Swapping side chains on a nanobody against a Sel1 repeat protein

The starting design was a nanobody set against a largely helical patch of a Sel1 repeat family protein from an Acidobacteriota bacterium. No lab measurements were made, so every structure and outcome here is a computed prediction.

Target sequence: MLTVRAGEGLDQKRVQAADSESAAAQFNLGVKYATGQGVPQDYVQAHMWFNLAALRSTGEERESAVEARNVVADRMTPIQIAEAQRLAREWDAAHPR

Starting nanobody: QVQLVESGGGLVQAGGSLRLSCAASGRTFGINGMGWFRQAPGKEREFVAAINLLDDATYYADSVKGRFTISRDNAKNTVYLQMNSLKPEDTAVYYCAASRRALLPDGSGGSSNYWGQGTQVTVSS

Co-folded model of the target and the binder:
């Protein structure tokens, strides 16, 4: 799991802590990491959060999260993808629905 | 439900510039592509430009390449179309579009596009 450093003193920590388990919040985190919006760009984190958003959504929203995950995966090595998948499994196991 | 609001249209002389804006609001979860289409009187709606919100890849119709630039505000669900070197042939209603799929130059971005109300751009000779 990324050590979510208490969003270090910022609104970002509070938002993540409050609703990081929702698919919408997870998708938004994915976008932030994919583009470096407010956090350093990190495709491993982006892939992880898009994967979690897909697990917690259905229909067109799930399809969109899967597409987003695949888009960032095209920019990643197989080792990075495996790491992102492991992080997603660990986070999901630690946050039962 | 996604609401798209365009702004920035107007009347401009040939050779001039305009900048269009499109703000998305509502349930924007999963919107992966945004872009612009236009429709001149008596013609079919045509693709102008699109941006993939996940990696910032951009796409342009041949007729506008080199003159128009699509961009977005990283902090907001807003895209911009900077239109330079405008020609009378660019006169049209410009529609913002958003999709949970990438918008593609041939319009194959999916049947579930959201559309704005359109903003008129008129280029006088």
């Amino acid at each position: 799991m990324l050590t979510v450093r208490a969003g270090e003193g910022l609104d970002q920590k509070r938002v993540q802590a409050a609703d990081s388990e929702s698919a919408a919040a997870q998708f938004n985190l994915g976008v932030k990491y994919a583009t470096g919006q407010g956090v350093p760009q990190d495709y491993v984190q982006a892939h992880m959060w898009f994967n979690l958003a897909a697990l917690r959504s259905t229909g067109e929203e799930r399809e969109s999260a899967v597409e987003a995950r695949n888009v960032v995966a095209d920019r990643m090595t197989p080792i990075q993808i495996a790491e992102a998948q492991r992080l997603a499994r660990e986070w999901d196991a630690a946050h039962p629905r | 439900q996604v609401q798209l609001v365009e702004s920035g249209g107007g009347l401009v002389q040939a050779g001039g510039s305009l900048r269009l804006s499109c703000a998305a609001s509502g349930r924007t979860f999963g919107i992966n592509g945004m872009g612009w289409f236009r429709q001149a009187p008596g013609k079919e709606r045509e693709f102008v430009a699109a941006i993939n919100l996940l990696d910032d890849a951009t796409y342009y119709a041949d007729s506008v390449k080199g003159r128009f630039t699509i961009s977005r505000d990283n902090a907001k669900n807003t895209v911009y179309l900077q239109m330079n070197s405008l020609k009378p042939e660019d006169t049209a209603v410009y529609y913002c579009a958003a999709s949970r799929r990438a918008l593609l130059p041939d319009g194959s971005g999916g049947s579930s596009n959201y559309w704005g109300q359109g903003t008129q751009v008129t280029v006088s000779s």

Residues are numbered sequentially along each chain, without an antibody numbering scheme. In CDR1, Phe29 lay against target Ala23, Ala24, Phe27, Ser57 and Glu61, Arg27 paired with target Glu61, and Gly30 and Asn32 hydrogen-bonded to target Ser64. Leu54 in CDR2 rested on target Ala68 and Val71, and framework Asn74 met target Gln37. In CDR3, Arg100, Arg101 and Ser112 faced the acidic stretch around target Glu60 and Glu63.

The first design swapped Asn32 to Asp, Leu53 to Phe and Arg100 to Tyr. Asn32 had bonded to the backbone of target Ser64, Leu53 had grazed target Thr35, and Arg100 had met target Glu60 and Ser64. The prediction was a worse binder. No reliable pose emerged, perhaps because adding an acid and removing a base suited the acidic surface poorly.

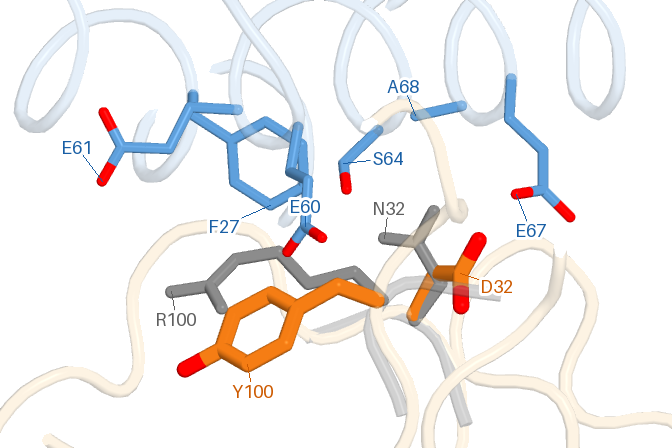
Arg100 to Tyr and Asn32 to Asp overlaid on the earlier pose near target Glu60 and Ser64, with old side chains gray, new ones orange and target residues blue. The close-ups each come from a single predicted structure, whose polar contacts are dashed; the description keeps to bonds found in a majority of the models.

Next came Phe29 to Asp, Gly30 to Val and Leu54 to Ile, changing the ring on target Phe27, the residue bonded to target Ser64 and the contact with target Ala68 and Val71. Together they were predicted to impair binding. The pose was uncertain, and no single swap could be blamed.

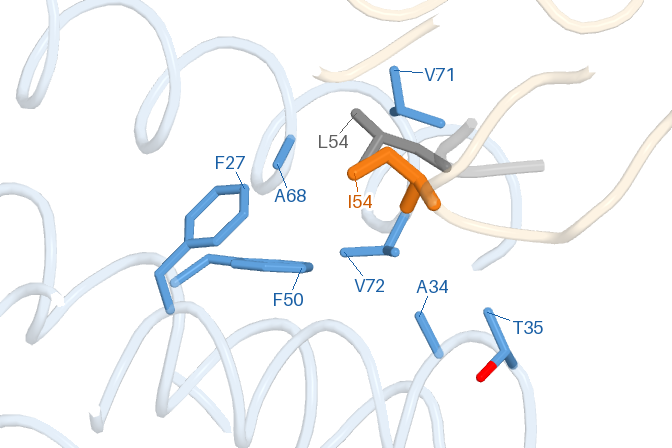
Leu54 to Ile near target Phe50, Ala68 and Val71.

Leu103 to Asp and Asp106 to Arg altered CDR3 residues with no lasting target contact. Placed in the starting design, they shifted predicted binding favorably, making this the running best. Neither new residue engaged the target, but Arg100 gained a salt bridge to target Glu60 while Arg101 lost its own to target Glu63. Any benefit was presumably indirect.

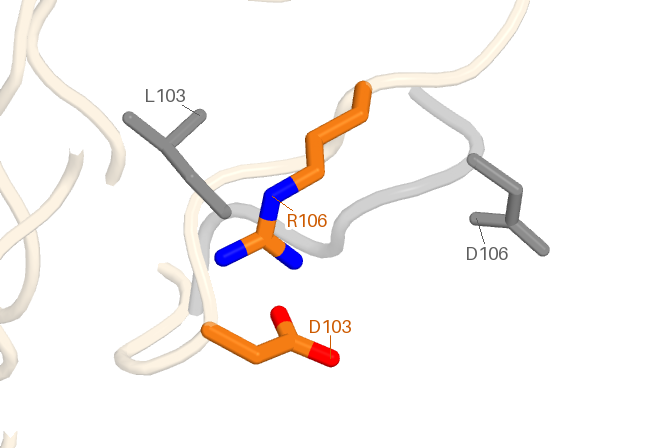
Leu103 to Asp and Asp106 to Arg, with no target residue close enough to draw.

Asp55 to Tyr was paired with Ala102 to Met. In the running best, Asp55 formed a salt bridge with target Arg75, and the Ala102 backbone bonded to target Glu67. Predicted affinity worsened sharply. No dependable pose remained; the lost charge pair or the added bulk may have been responsible.

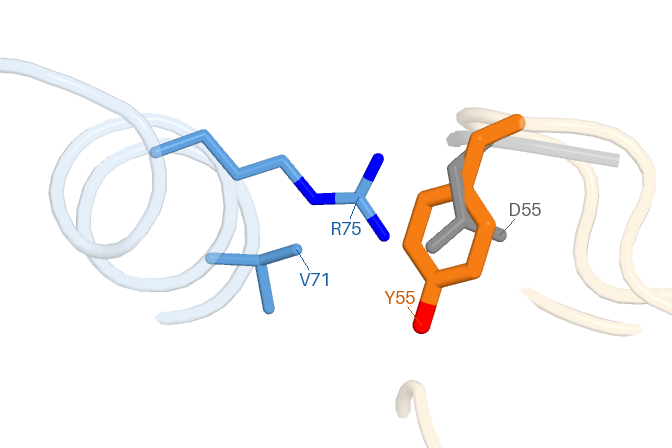
Asp55 to Tyr beside target Val71 and Arg75.

The next design took Phe29 to Glu, Asn32 to Gln and Tyr114 to Asp. Phe29 had covered the patch around target Phe27, Asn32 had held target Ser64, and Tyr114 had brushed target Glu60. The swaps were predicted to be roughly binding-neutral and were not kept. The nanobody shifted, putting Glu29 on target Asn28, Leu54 on target Val31 and Tyr43, and Asp55 on target Val71. These contacts may have offset those lost by Arg27, Gly30 and Arg100.

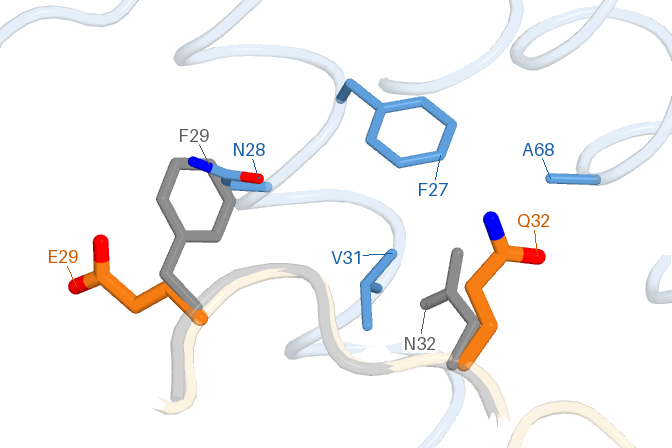
Phe29 to Glu and Asn32 to Gln near target Phe27, Asn28 and Val31, with the old binder overlaid on the new pose.

Phe29 to Tyr and Asn32 to Asp revisited the residues on target Phe27 and Ser64. Against the running best, predicted affinity was far lower. The model found no convincing pose. Aspartate lacks the amide that lets asparagine donate a hydrogen bond to a backbone carbonyl, although the tyrosine hydroxyl could also have mattered.

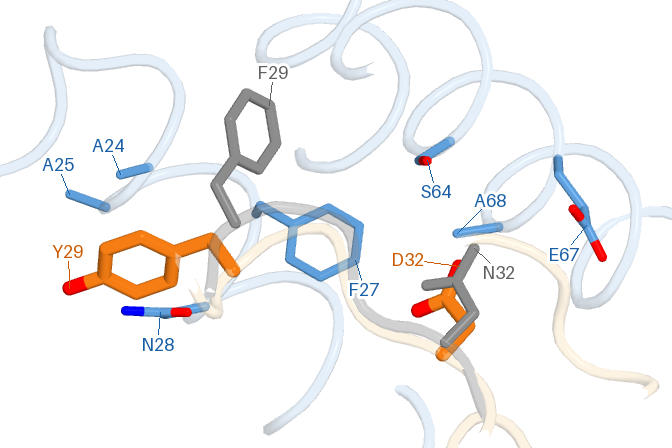
Phe29 to Tyr and Asn32 to Asp overlaid on the earlier pose near target Phe27 and Ser64.

Gly33 to Ala changed a residue without steady contact, and Leu54 to Ile changed the one on target Ala68 and Val71. The model called this a far better binder, and it became the running best. Ile54 kept both contacts and reached target Phe50, while Asp55 settled on target Val71 and Arg100 lost its bridge to target Glu60. Isoleucine's branching may fit this hydrophobic hollow better, and Ala33 may have steadied CDR1, but the effects were not separated.

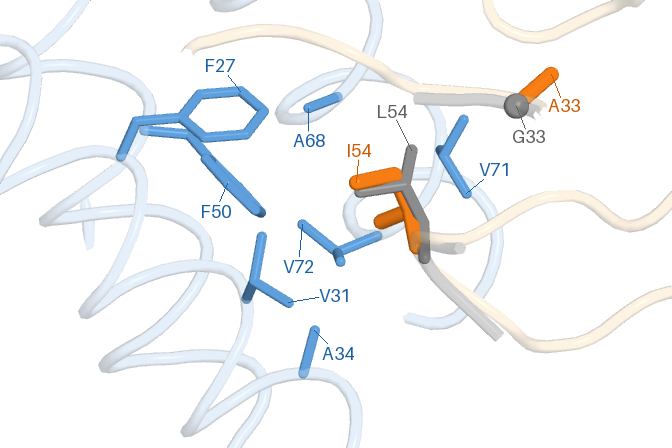
Leu54 to Ile and Gly33 to Ala near target Phe50, Ala68 and Val71.

Thr28 to Leu and Ser108 to Gly replaced residues that had no regular hold on the target. They were predicted to impair binding greatly. The new residues made no steady contact either, leaving the drop unexplained.

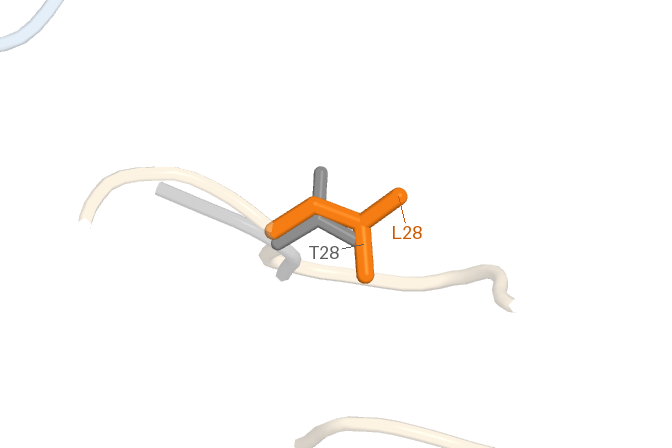
Thr28 to Leu, with the old binder overlaid on the new pose and no target residue close enough to draw.

Gly30 to Phe, Asp56 to Gly and Arg100 to Leu followed. Gly30 had bonded to target Ser64, Asp56 had skimmed target Thr35, and Arg100 had lain loosely among the target's glutamates. In the running best, the swaps shifted predicted binding very unfavorably. No pose was trustworthy. A ring may have crowded the close backbone approach at position 30, and leucine offered the acids no charge.

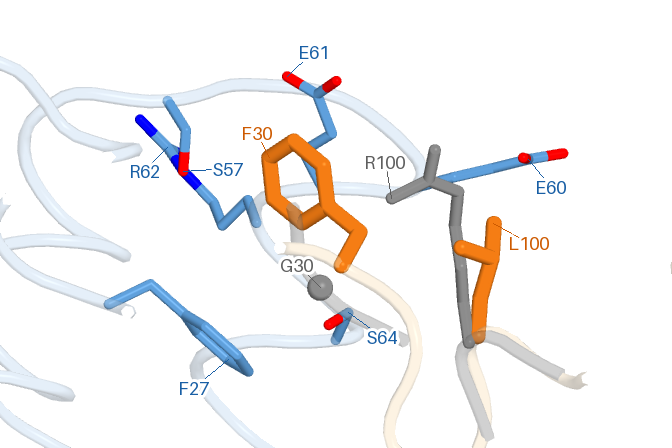
Gly30 to Phe and Arg100 to Leu overlaid on the earlier pose near target Glu60, Glu61 and Ser64.

Leu53 to Gly and Ile54 to Thr trimmed CDR2, where Leu53 had grazed target Val31 and Thr35 and Ile54 had met target Phe50, Ala68 and Val71. Predicted affinity worsened. The nanobody took a different pose, with Thr54 hydrogen-bonding to target Gln41 and Tyr43. Those bonds apparently did not repay the lost hydrophobic packing.

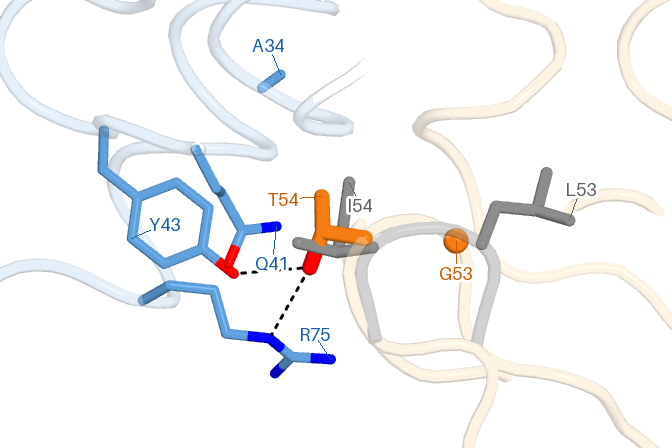
Ile54 to Thr and Leu53 to Gly near target Gln41 and Tyr43, with the old binder overlaid on the new pose.

Ser108 to Gly and Ser111 to Pro altered CDR3 serines with no steady target contact. Applied to the running best, they were about neutral for predicted binding and were dropped. Both stayed off the target, though Arg101 gained a salt bridge to target Glu67. Gly108 was therefore not harmful in every combination.

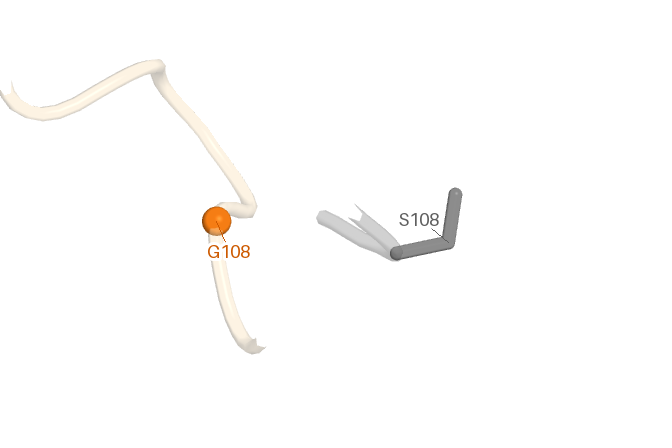
Ser108 to Gly, with the old binder overlaid on the new pose and no target residue close enough to draw.

Gly30 to Ile and Ala102 to Tyr enlarged residues whose backbones bonded to target Ser64 and Glu67, respectively. Computed affinity was far lower than for the running best. The pose could not be trusted, plausibly because bulky side chains kept these backbones from their partners.

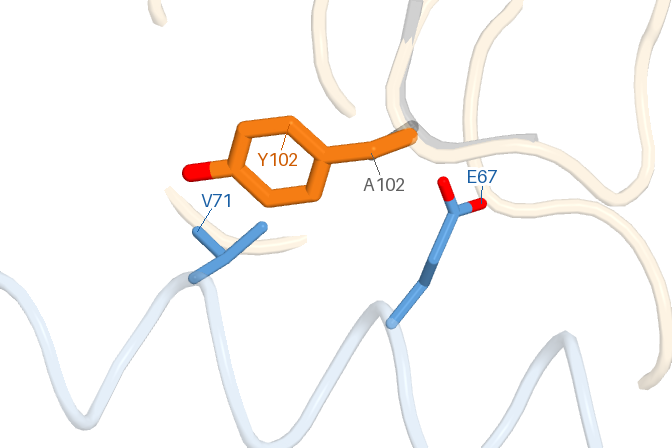
Ala102 to Tyr overlaid on the earlier pose beside target Glu67 and Val71.

Phe29 to Ala, Gly30 to Asp and Asp55 to Ser changed the residues meeting target Phe27, Ser64 and Arg75, respectively. This was predicted to be a worse binder. In a different pose, Ala29 and Asp30 had no steady partners and Ser55 only brushed target Val31 and Thr35. Losing the ring and the salt bridge together probably left too little to hold the original placement.

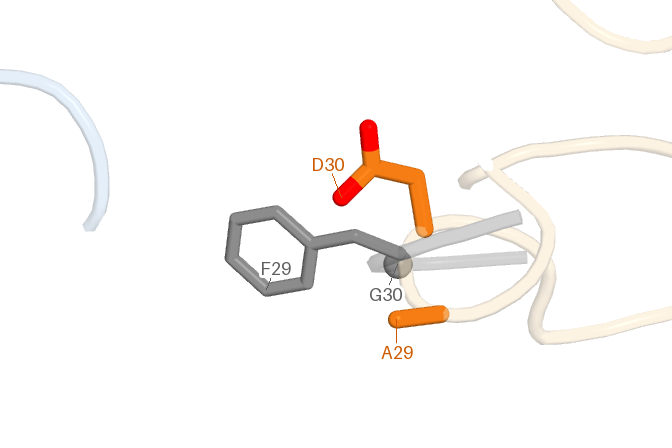
Phe29 to Ala and Gly30 to Asp, with the old binder overlaid on the new pose and no target residue close enough to draw.

Asn32 to Phe and Leu53 to Gln replaced the amide bonded to target Ser64 and the light contact with target Val31 and Thr35. They were expected to impair binding severely. Phe32 lay on target Glu67, Ala68 and Val71, Gln53 remained peripheral, and Asn74 left target Gln37. The new packing, even with an Arg101 bridge to target Glu67, seemingly could not replace the hydrogen bond.

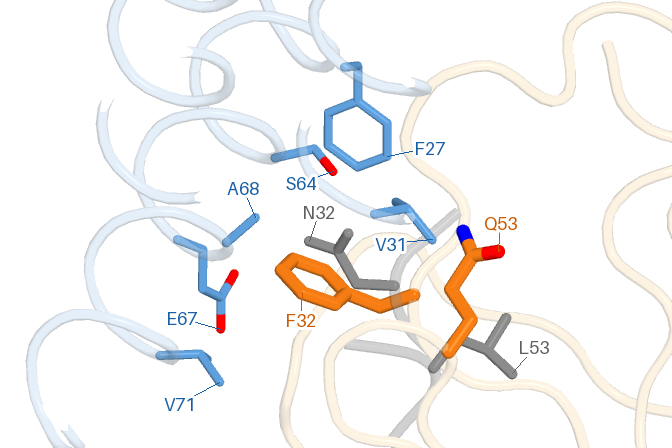
Asn32 to Phe and Leu53 to Gln near target Val31, Ser64, Glu67 and Ala68.

Ile54 to Trp and Asp56 to His changed the residue in the hollow by target Phe50 and the one skimming target Thr35. Predicted binding shifted strongly in the unfavorable direction. Trp54 spread over target Phe27, Val31, Ala68 and Val71 but missed Phe50, while Phe29 left target Ser57 and Asn74 left target Gln37. Tryptophan may have been too large to seat properly.

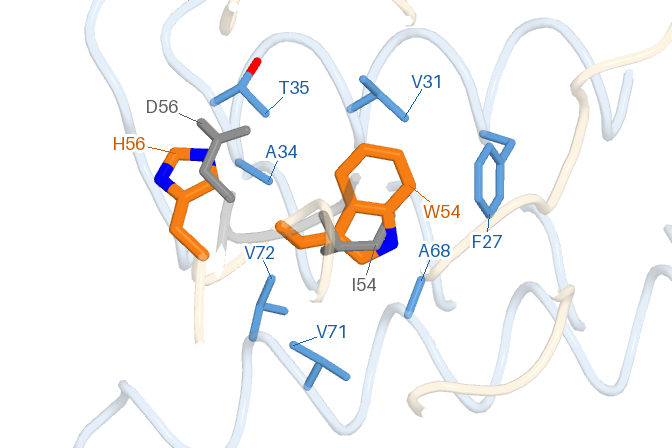
Ile54 to Trp and Asp56 to His near target Phe27, Val31, Ala68 and Val71.

Phe29 to Leu was combined with Arg101 to His. The ring had reached from target Ala23 to Ser57, and Arg101 had only grazed target Glu67. Modelled affinity worsened. His101 kept that faint contact, while Leu29 held target Ala23, Ala24 and Glu61 but lost Phe27 and Ser57, suggesting that it underfilled the site.

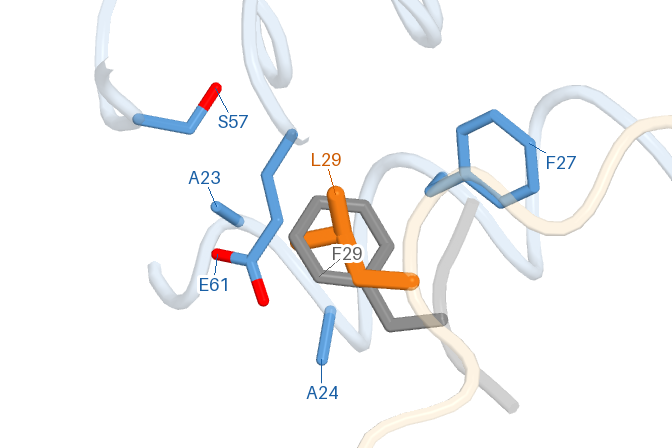
Phe29 to Leu among target Ala23, Ala24, Phe27, Ser57 and Glu61.

Thr28 to Leu, Asp56 to Gly and Asn113 to Val came next; only Asp56 had touched the target, lightly at Thr35. Applied to the running best, they favored predicted binding and were carried forward. Leu28 brushed target Phe27, Arg101 bridged to target Glu63 and Glu67, and Gly30 lost its bond to target Ser64. The salt bridges may explain the gain, but no swap earned individual credit, and Leu28 and Gly56 had both appeared in poorer designs.

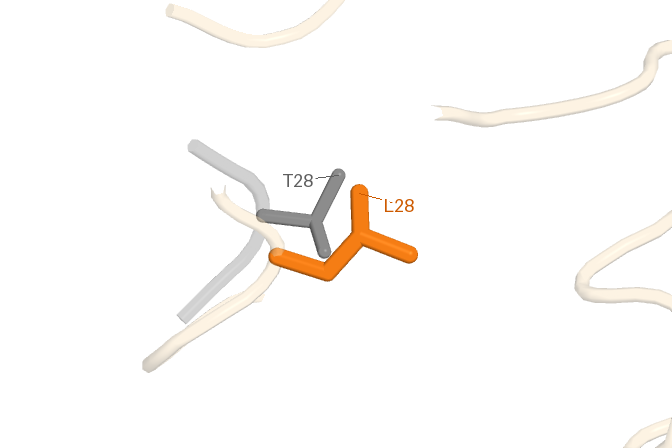
Thr28 to Leu, with no target residue close enough to draw.

Asn32 to Trp and Arg101 to Tyr put rings in place of the residues holding target Ser64 and bridging target Glu63 and Glu67. Predicted affinity was far below the running best. No credible pose was found, consistent with the loss of both polar anchors.

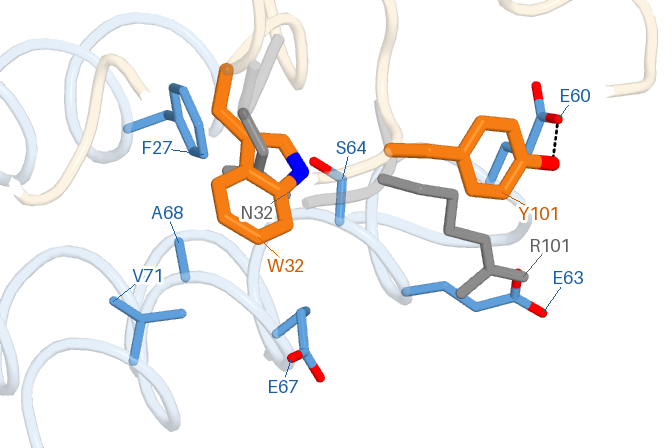
Asn32 to Trp and Arg101 to Tyr near target Glu63, Ser64 and Glu67.

Gly30 to Leu, Asp55 to Tyr and Ser111 to Lys formed another design. Gly30 had lain lightly by target Phe27 and Ser64, Asp55 had paired with target Arg75, and Ser111 had grazed target Glu60. The prediction was a far worse binder. Leu30 pressed on target Glu60 and Glu61, and Tyr55 covered target Val71 and Arg75 without a charge pair. Arg101 lost its salt bridges too, and these losses probably outweighed new bonds to target Ser64 and Glu60.

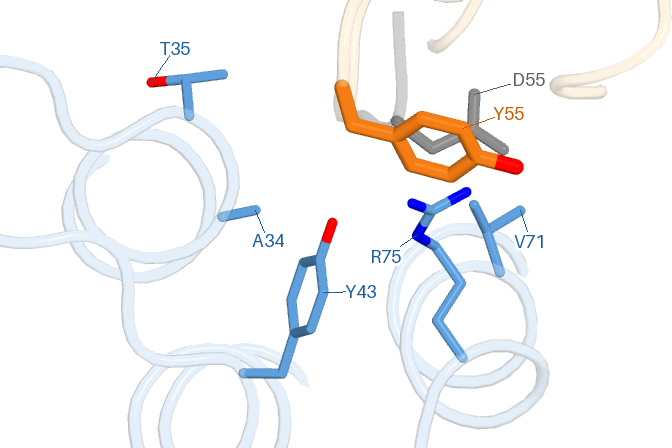
Asp55 to Tyr beside target Val71 and Arg75.

The best design overall carried Thr28 to Leu, Gly33 to Ala, Leu54 to Ile, Asp56 to Gly, Leu103 to Asp, Asp106 to Arg and Asn113 to Val. It was predicted to bind far better than the start, with a confidently modelled interface.

Final nanobody: QVQLVESGGGLVQAGGSLRLSCAASGRLFGINAMGWFRQAPGKEREFVAAINLIDGATYYADSVKGRFTISRDNAKNTVYLQMNSLKPEDTAVYYCAASRRADLPRGSGGSSVYWGQGTQVTVSS

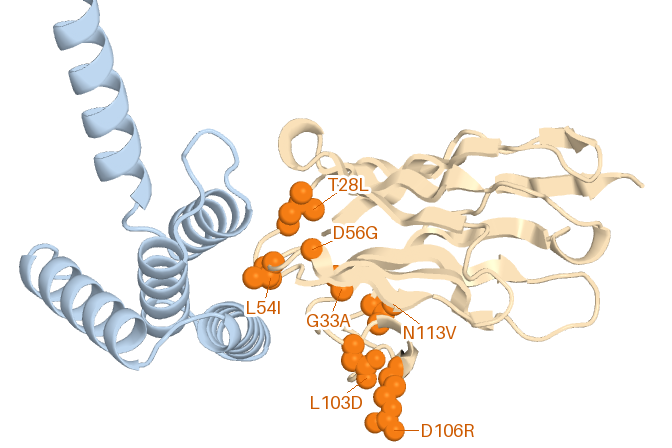
The final complex, with the target pale blue, the binder pale orange and side chains that differ from the start as orange spheres.

For this target, the predictions favor hydrophobic side chains of the right size: phenylalanine at binder position 29, against target Ala23, Ala24 and Phe27, and isoleucine at 54, against target Phe50, Ala68 and Val71. Around them they favor complementary charges, with Arg27 and Arg100 at target Glu61, Arg101 at target Glu63 and Glu67, and Asp55 at target Arg75. They also favor an amide, Asn32, for the backbone of target Ser64, and small residues at 30 and 102.

Because swaps always came in groups, what to avoid is likewise an inference. The predictions disfavor bulk at binder positions 30 and 102, rings or aspartate at 32, tryptophan or threonine at 54, and removing the charges at 55, 100 and 101.